Q: Which surface does this minibinder cover on its target, a tautomerase family protein from Erwiniaceae?

Target: MPFSRIALPVGTTSDFRTSLSEILHLTLVDFFDVPPDDCFQLLDEYAPEQRVFPRHYLGGPRSEGFIWFHITAGRPRSVEQKQQFYHHLAHRLSSELAVRPEDVMVTLSFTQPEDWSFACGNAFHWPAENTL

Starting binder: SDDDDPSLSLEERLIRLLRRQRARGVTVRAARVDAAELEEQYGRPFPPNEVMIFVRVVRASAEDKARIRRLAYRLMASGEGGHRYIVEFYFVD

Predicted structure:
């Protein structure tokens, strides 16, 4: 149940954005136990004057290539799962897309099932356990 | 083992793996929900071939988590029985 917003600068290629989206999704699959078909993302492009961030603060140096990943997830993940996710996301972006690790910022928001309506005004809930 | 038994469907392999976890004292909460059940629960039609499996497992070993993940992903990729499988699994430590 993740929904992700990716804040990036204007001027990237479509191939770059497609690869970025795929890397994020596969990293969620691999480290957050996300089903392969469960992909909700918005790629939000910003002009330079709309992007305000420090070059050095708890990391850096950041460049104009700075990317913020804001991930809303349907249930908590462990500290270890989060650490593995941050590490592998930055590593994959660096190795596959030449994104500088200093330019990768992640924030997570964890929710309950009742915080989601996927369609038609219906709240999500786990189904009742059955004999499975 | 049942995990690799070619005479068993991937869904049956997963079910047996989960039952073995329970037999070993691991807490497993699970549900299999077909399109008719999804429609009843969510108040709208679903594709008739859709099957969702929900699994919550508490304090499984790292090896058993890997086995469950592997079967779940194989099932979702398989198209087995003409179904579109979605397996939502949640490991609690």
């Amino acid at each position: 149940m993740p929904f992700s917003r990716i804040a990036l600068p204007v001027g990237t290629t479509s191939d770059f954005r497609t690869s970025l989206s795929e890397i994020l999704h596969l990293t969620l699959v691999d480290f957050f136990d996300v089903p392969p078909d469960d992909c909700f993302q918005l790629l939000d492009e910003y002009a330079p004057e709309q992007r305000v961030f420090p070059r050095h603060y708890l990391g850096g140096p950041r460049s104009e290539g700075f990317i913020w990943f804001h991930i809303t997830a349907g249930r908590p993940r462990s500290v270890e799962q989060k650490q593995q996710f941050y590490h592998h996301l930055a590593h994959r972006l660096s190795s596959e897309l030449a994104v500088r690790p200093e330019d990768v910022m992640v924030t997570l928001s964890f929710t309950q099932p009742e915080d989601w309506s996927f369609a038609c005004g219906n709240a999500f809930h786990w189904p009742a356990e059955n004999t499975l | 083992s049942d995990d690799d038994d070619p005479s068993l469907s991937l869904e049956e392999r997963l079910i047996r793996l989960l039952r073995r976890q329970r037999a070993r004292g691991v807490t497993v909460r699970a549900a299999r929900v077909d399109a008719a059940e999804l429609e009843e629960q969510y108040g709208r039609p679903f594709p008739p071939n859709e099957v969702m499996i929900f699994v919550r497992v508490v304090r499984a070993s790292a090896e058993d988590k890997a086995r469950i993940r592997r079967l779940a992903y194989r099932l979702m990729a398989s198209g087995e029985g003409g179904h579109r499988y979605i397996v939502e699994f949640y490991f609690v430590d």

A: Mostly loops, including the target's C-terminal tail. Every structure and binding outcome here is predicted rather than measured.

Q: Binder Y90, in strand 3, rests against target R75. How does Y90->D affect binding?

A: Predicted binding is impaired relative to the parent, meaning the best design so far. No reliable pose emerges, so contacts cannot explain why.

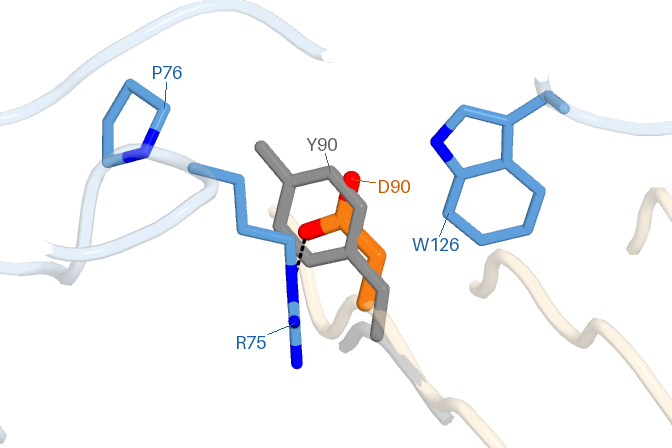
Y90->D near target R75 and W126, with the old side chain gray, the new one orange and target residues blue. The close-ups each come from a single predicted structure, whose polar contacts are dashed; the text follows the consensus of the predictions, so the two can differ.

Q: Binder Q41, in helix 2, touches target P127. Would Q41->E give me a better binder?

A: No, a worse one is predicted. The substitution adds charge at similar size, but the variant's placement is uncertain.

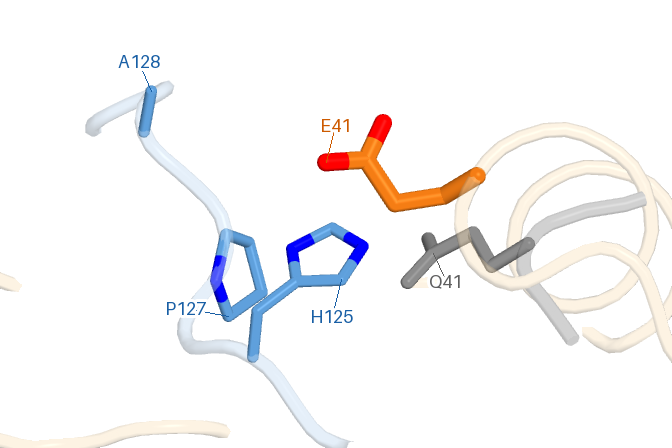
Q41->E near target H125, P127 and A128.

Q: Binder R22, in helix 1, salt-bridges target E129 and hydrogen-bonds to target L132's backbone. Should I worry about the pair R22->K/Q41->E?

A: Yes, binding is predicted to worsen, with no dependable pose. Q41->E already hurts alone, so lysine's part is unclear.

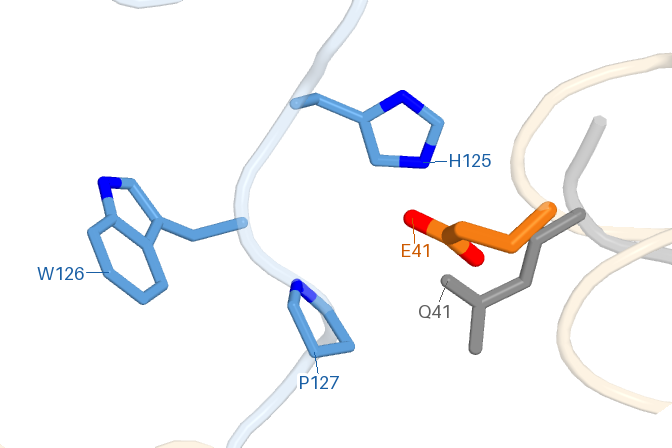
Q41->E overlaid on the parent's pose, near target H125, W126 and P127.

Q: What about R22->K/R29->K/F89->R/F91->R? Binder R29, in strand 1, touches target E129. In strand 3, F89 contacts target D33 and bonds through its backbone to target R75, while F91 grazes target D33.

A: Predicted binding is greatly impaired, and the pose is unresolved. Trading two aromatics for charges may disrupt the strand, but no substitution is isolated.

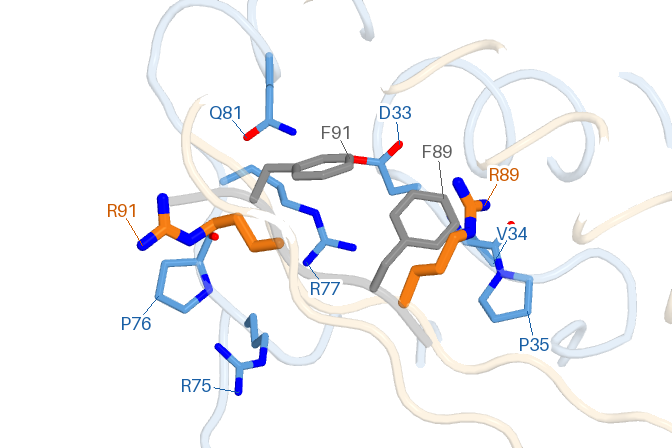
F89->R/F91->R near target D33, P35 and R75.

Q: Binder R84, in strand 3, lies against target D37 and salt-bridges it. Is R84->K an upgrade?

A: No, predicted binding is about equivalent, so the parent stays. Lysine keeps the bridge, though packing is lost here and at binder R29 and Q41. Positive charge may be what matters.

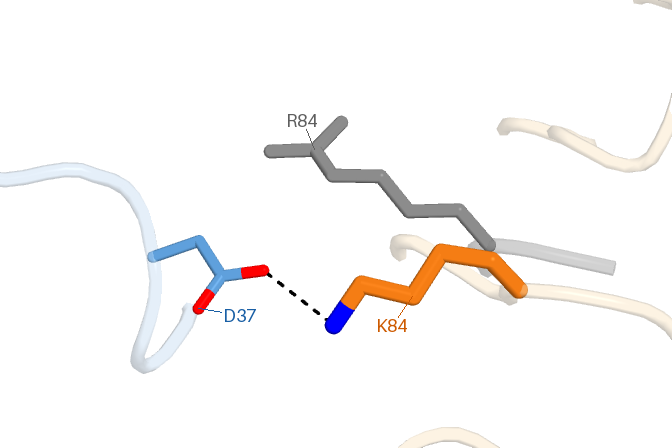
R84->K beside target D37.

Q: Could A31->S/V87->F/E88->P/F91->Y wreck binding? Binder A31, in strand 1, touches target P127. In strand 3, V87 and F91 graze target P35 and D33 respectively, while E88 contacts target P35 and W126 and salt-bridges target R75, near the target's like-charged D38.

A: Binding is expected to worsen, and no trustworthy pose results. Proline removes the charge and suits strands poorly, though any of the four could contribute.

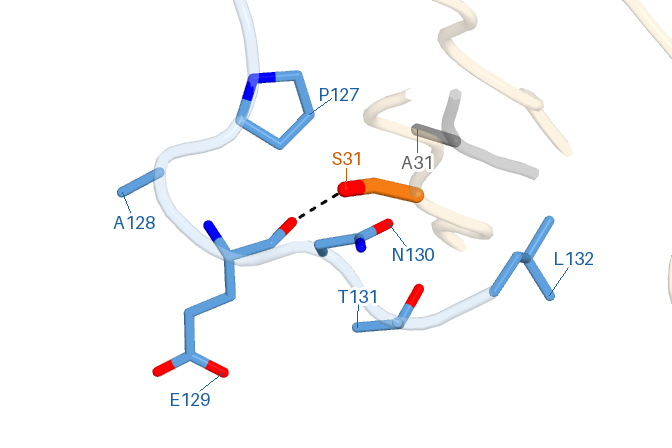
A31->S beside target P127 through L132.

Q: Binder V28, in strand 1, just brushes target E129, the partner of binder R22. How does R22->K/V28->E fare?

A: Modelled binding is impaired. Without a settled pose, repulsion between the glutamates is only a guess.

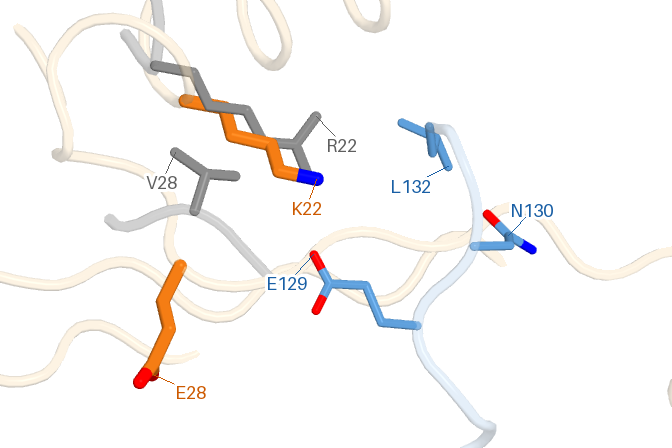
R22->K/V28->E overlaid on the parent's pose, near target E129, N130 and L132.

Q: Binder L18, in helix 1, skims target L132, and binder Q41 meets target P127. Would L18->F/Q41->S bind better?

A: No, it is predicted to bind worse. Its placement is too uncertain to assign a cause.

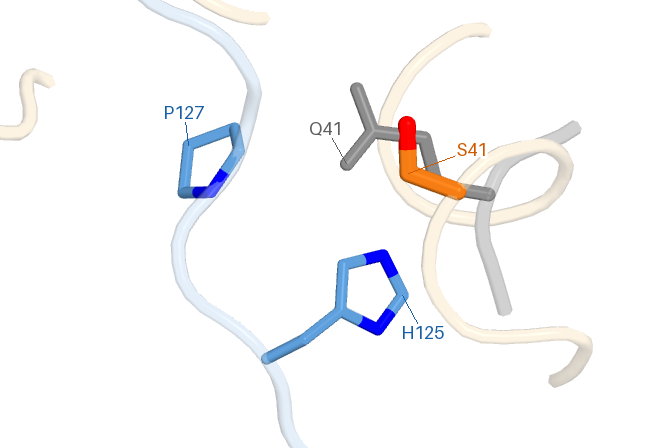
Q41->S overlaid on the parent's pose, near target H125 and P127.

Q: Is Q41->W/M76->I a risk? Besides position 41, it changes binder M76, in helix 3, which lies on target P35 and P36.

A: Yes, predicted binding is far worse, with no reliable pose. Bulky tryptophan or branched isoleucine might fit the target's prolines poorly.

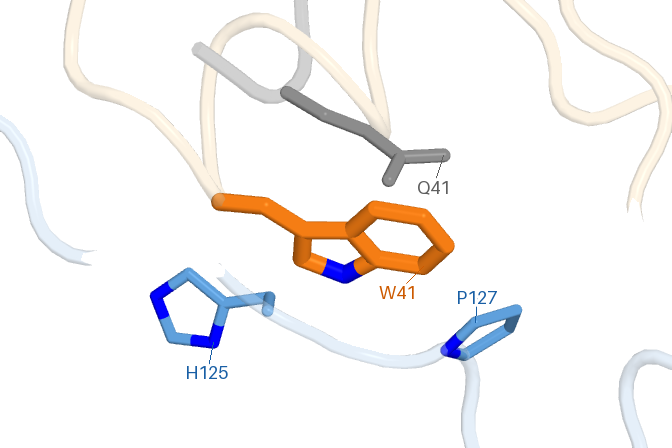
Q41->W near target H125 and P127.

Q: Characterise F89->L/Y90->D, which replaces the strand 3 aromatics touching target D33 and R75.

A: Predicted binding is greatly improved, and this becomes the parent. Binder L89 loses contact with target D33 but keeps its backbone bond to target R75. Binder D90 salt-bridges that arginine and packs against it and target W126, while contacts along the tail rearrange. Since Y90->D alone hurts, leucine may let the aspartate settle into place, though F89->L is untested alone.

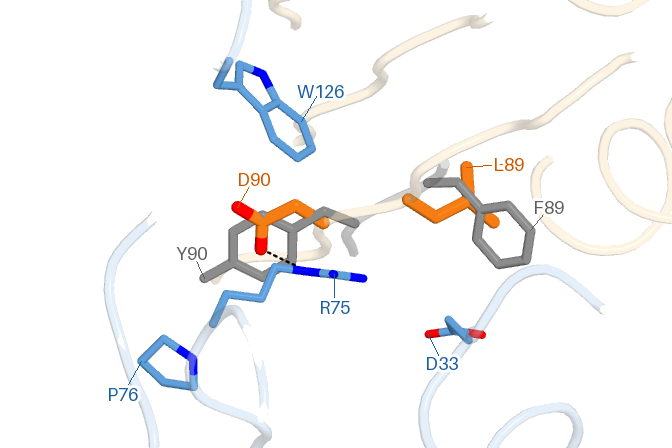
F89->L/Y90->D near target D33, R75 and W126.

Q: Binder R29 now hydrogen-bonds to target A128's backbone. Would ordering R29->T get me a better binder?

A: Yes, a better one is predicted, and it is carried forward. Threonine gives up that bond and rests against target N130. Its preference for strands may help.

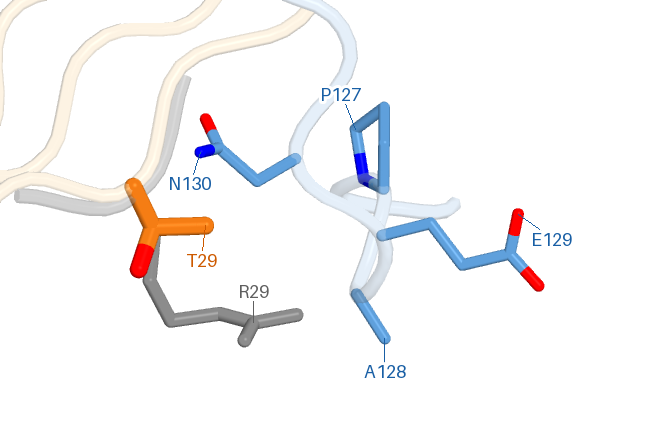
R29->T beside target P127 through N130.

Q: Should V33->L/Q41->E/R44->V/Y73->R concern me? Binder V33, in strand 1, grazes target P127, binder Q41 now touches target H125, and binder R44, in a loop, meets target C120. Binder Y73, in helix 3, contacts target V29 and P36 and bonds to the former's backbone.

A: No, predicted binding is greatly enhanced, making this the parent. Binder L33 packs against target P127, binder E41 adds a hydrogen bond to target H125, and binder V44 still meets target C120. Binder R73 bonds to the backbones of target V29 and D30 and salt-bridges target D33. Binder L18 and R22 also gain packing against target L132, and R22 regains its bridge to target E129, as some contacts with target N130 go.

Arginine plausibly suits the acidic patch, but no substitution earns sole credit. Q41->E hurts the starting design, so it either depends on context or is outweighed here.

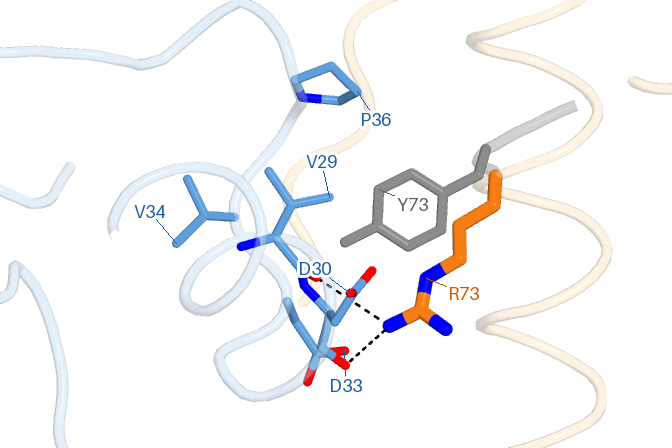
Y73->R near target V29, D30, D33 and P36.

Q: Binder Y42, in helix 2, lies against target F124 and H125 and hydrogen-bonds with target N122 and H125. What does Y42->H do?

A: It greatly impairs predicted binding. Histidine keeps those bonds and the target F124 contact, but stops packing on target H125. Binder L18 and R22 lose their packing on target L132, and the bridge to target E129 goes, though contacts with target N130 return. The larger ring may help seat the tail.

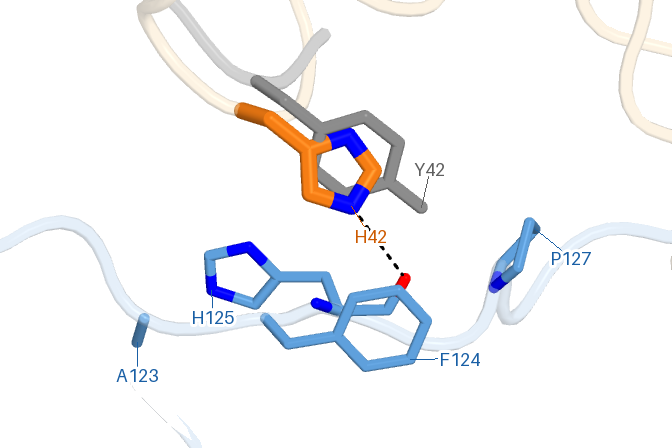
Y42->H near target F124, H125 and P127.

Q: Binder E41 bonds to target H125, and binder G43, in a loop, scarcely reaches target N122. Is E41->D/G43->N worth ordering?

A: No, a worse binder is predicted. Binder D41 keeps its target H125 contacts, and binder N43's backbone bonds to target N122. The tail gains hydrogen bonds but loses the same packing and salt bridge as with Y42->H, which may outweigh the gains.

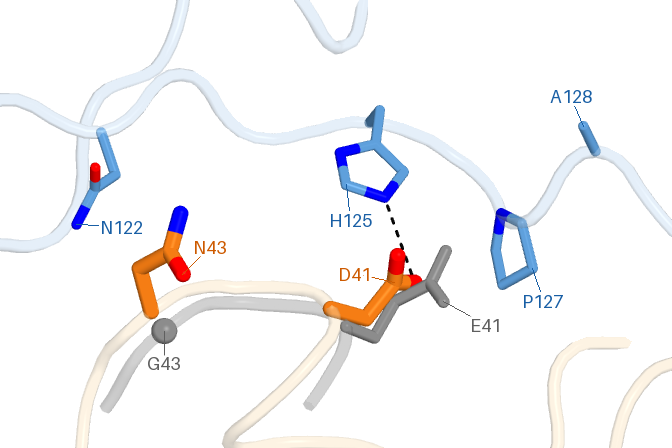
E41->D/G43->N near target N122, H125 and P127.

Q: Binder R56, in strand 2, leans on target W126. Might R56->Y damage binding?

A: Yes, binding is predicted to worsen sharply. Tyrosine meets target R75 instead. Binder R32 gains contact with target L132, but that same tail packing and salt bridge disappear. Arginine's positive charge may suit the tryptophan ring better.

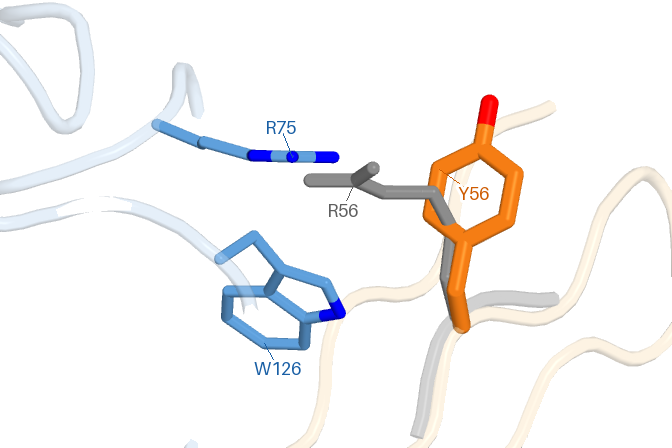
R56->Y near target R75 and W126.

Q: How does R19->Y/A30->V/R32->N/E41->D come out? Binder R19, in helix 1, and A30, in strand 1, touch target L132. A30 also pairs backbones with target N130 and T131, binder R32's backbone bonds to target N130, and binder E41 holds target H125.

A: Predicted binding is impaired. Binder N32 and D41 keep their contacts, and binder Y19 adds a bond to target L132's backbone. However, binder V30 retains only the target N130 pairing, and binder L18 and R22 release target L132. The larger side chains may displace the tail, though none is isolated.

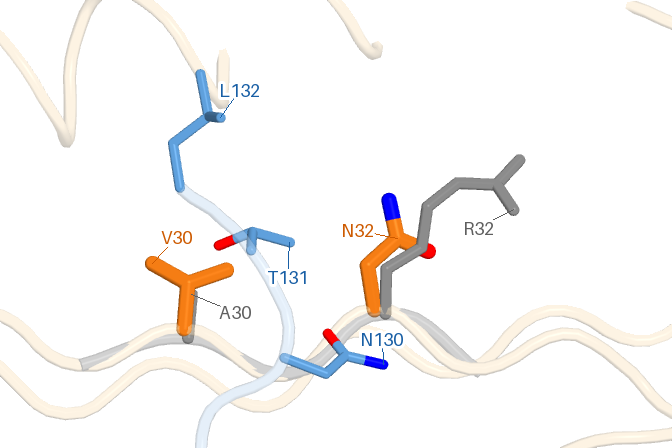
A30->V/R32->N near target N130, T131 and L132.

Q: Which design comes out best overall?

A: The one carrying R29->T/V33->L/Q41->E/R44->V/Y73->R/F89->L/Y90->D. It has a confidently modelled interface and is predicted to bind far better than the start.

Its sequence: SDDDDPSLSLEERLIRLLRRQRARGVTVTAARLDAAELEEEYGVPFPPNEVMIFVRVVRASAEDKARIRRLARRLMASGEGGHRYIVELDFVD

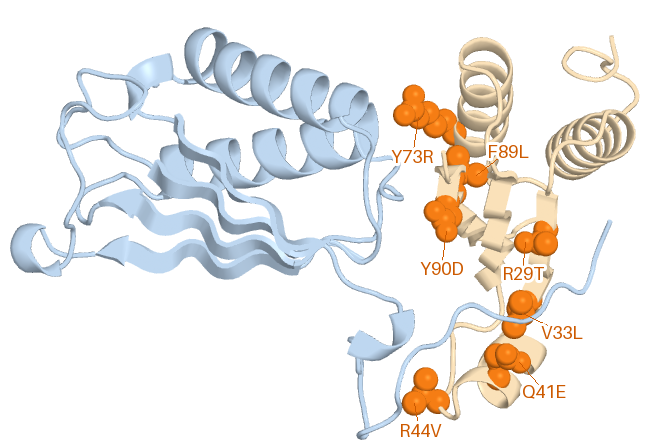
The final complex, with the target pale blue, the binder pale orange and side chains that differ from the start as orange spheres.

Q: What does this target want from a binder?

A: Along the target's tail, the predictions favor a small binder A30 for backbone pairing, threonine at 29, and binder L18, R19 and R22 around target L132. Target F124 through P127 take broad packing from binder L33, Y42, F54 and R56.

Elsewhere, they favor positive side chains at binder 69, 73 and 84, facing target D33 and D37, and nonpolar binder M76 and I86 on target P35. Beside target R75, they favor binder D90 together with L89.

They disfavor Y42->H, R56->Y, and either Y90->D or Q41->E alone in the starting design. Proline at binder 88, arginines at 89 and 91, lysine at 22 and aspartate at 41 are also suspect, but appear only in combinations.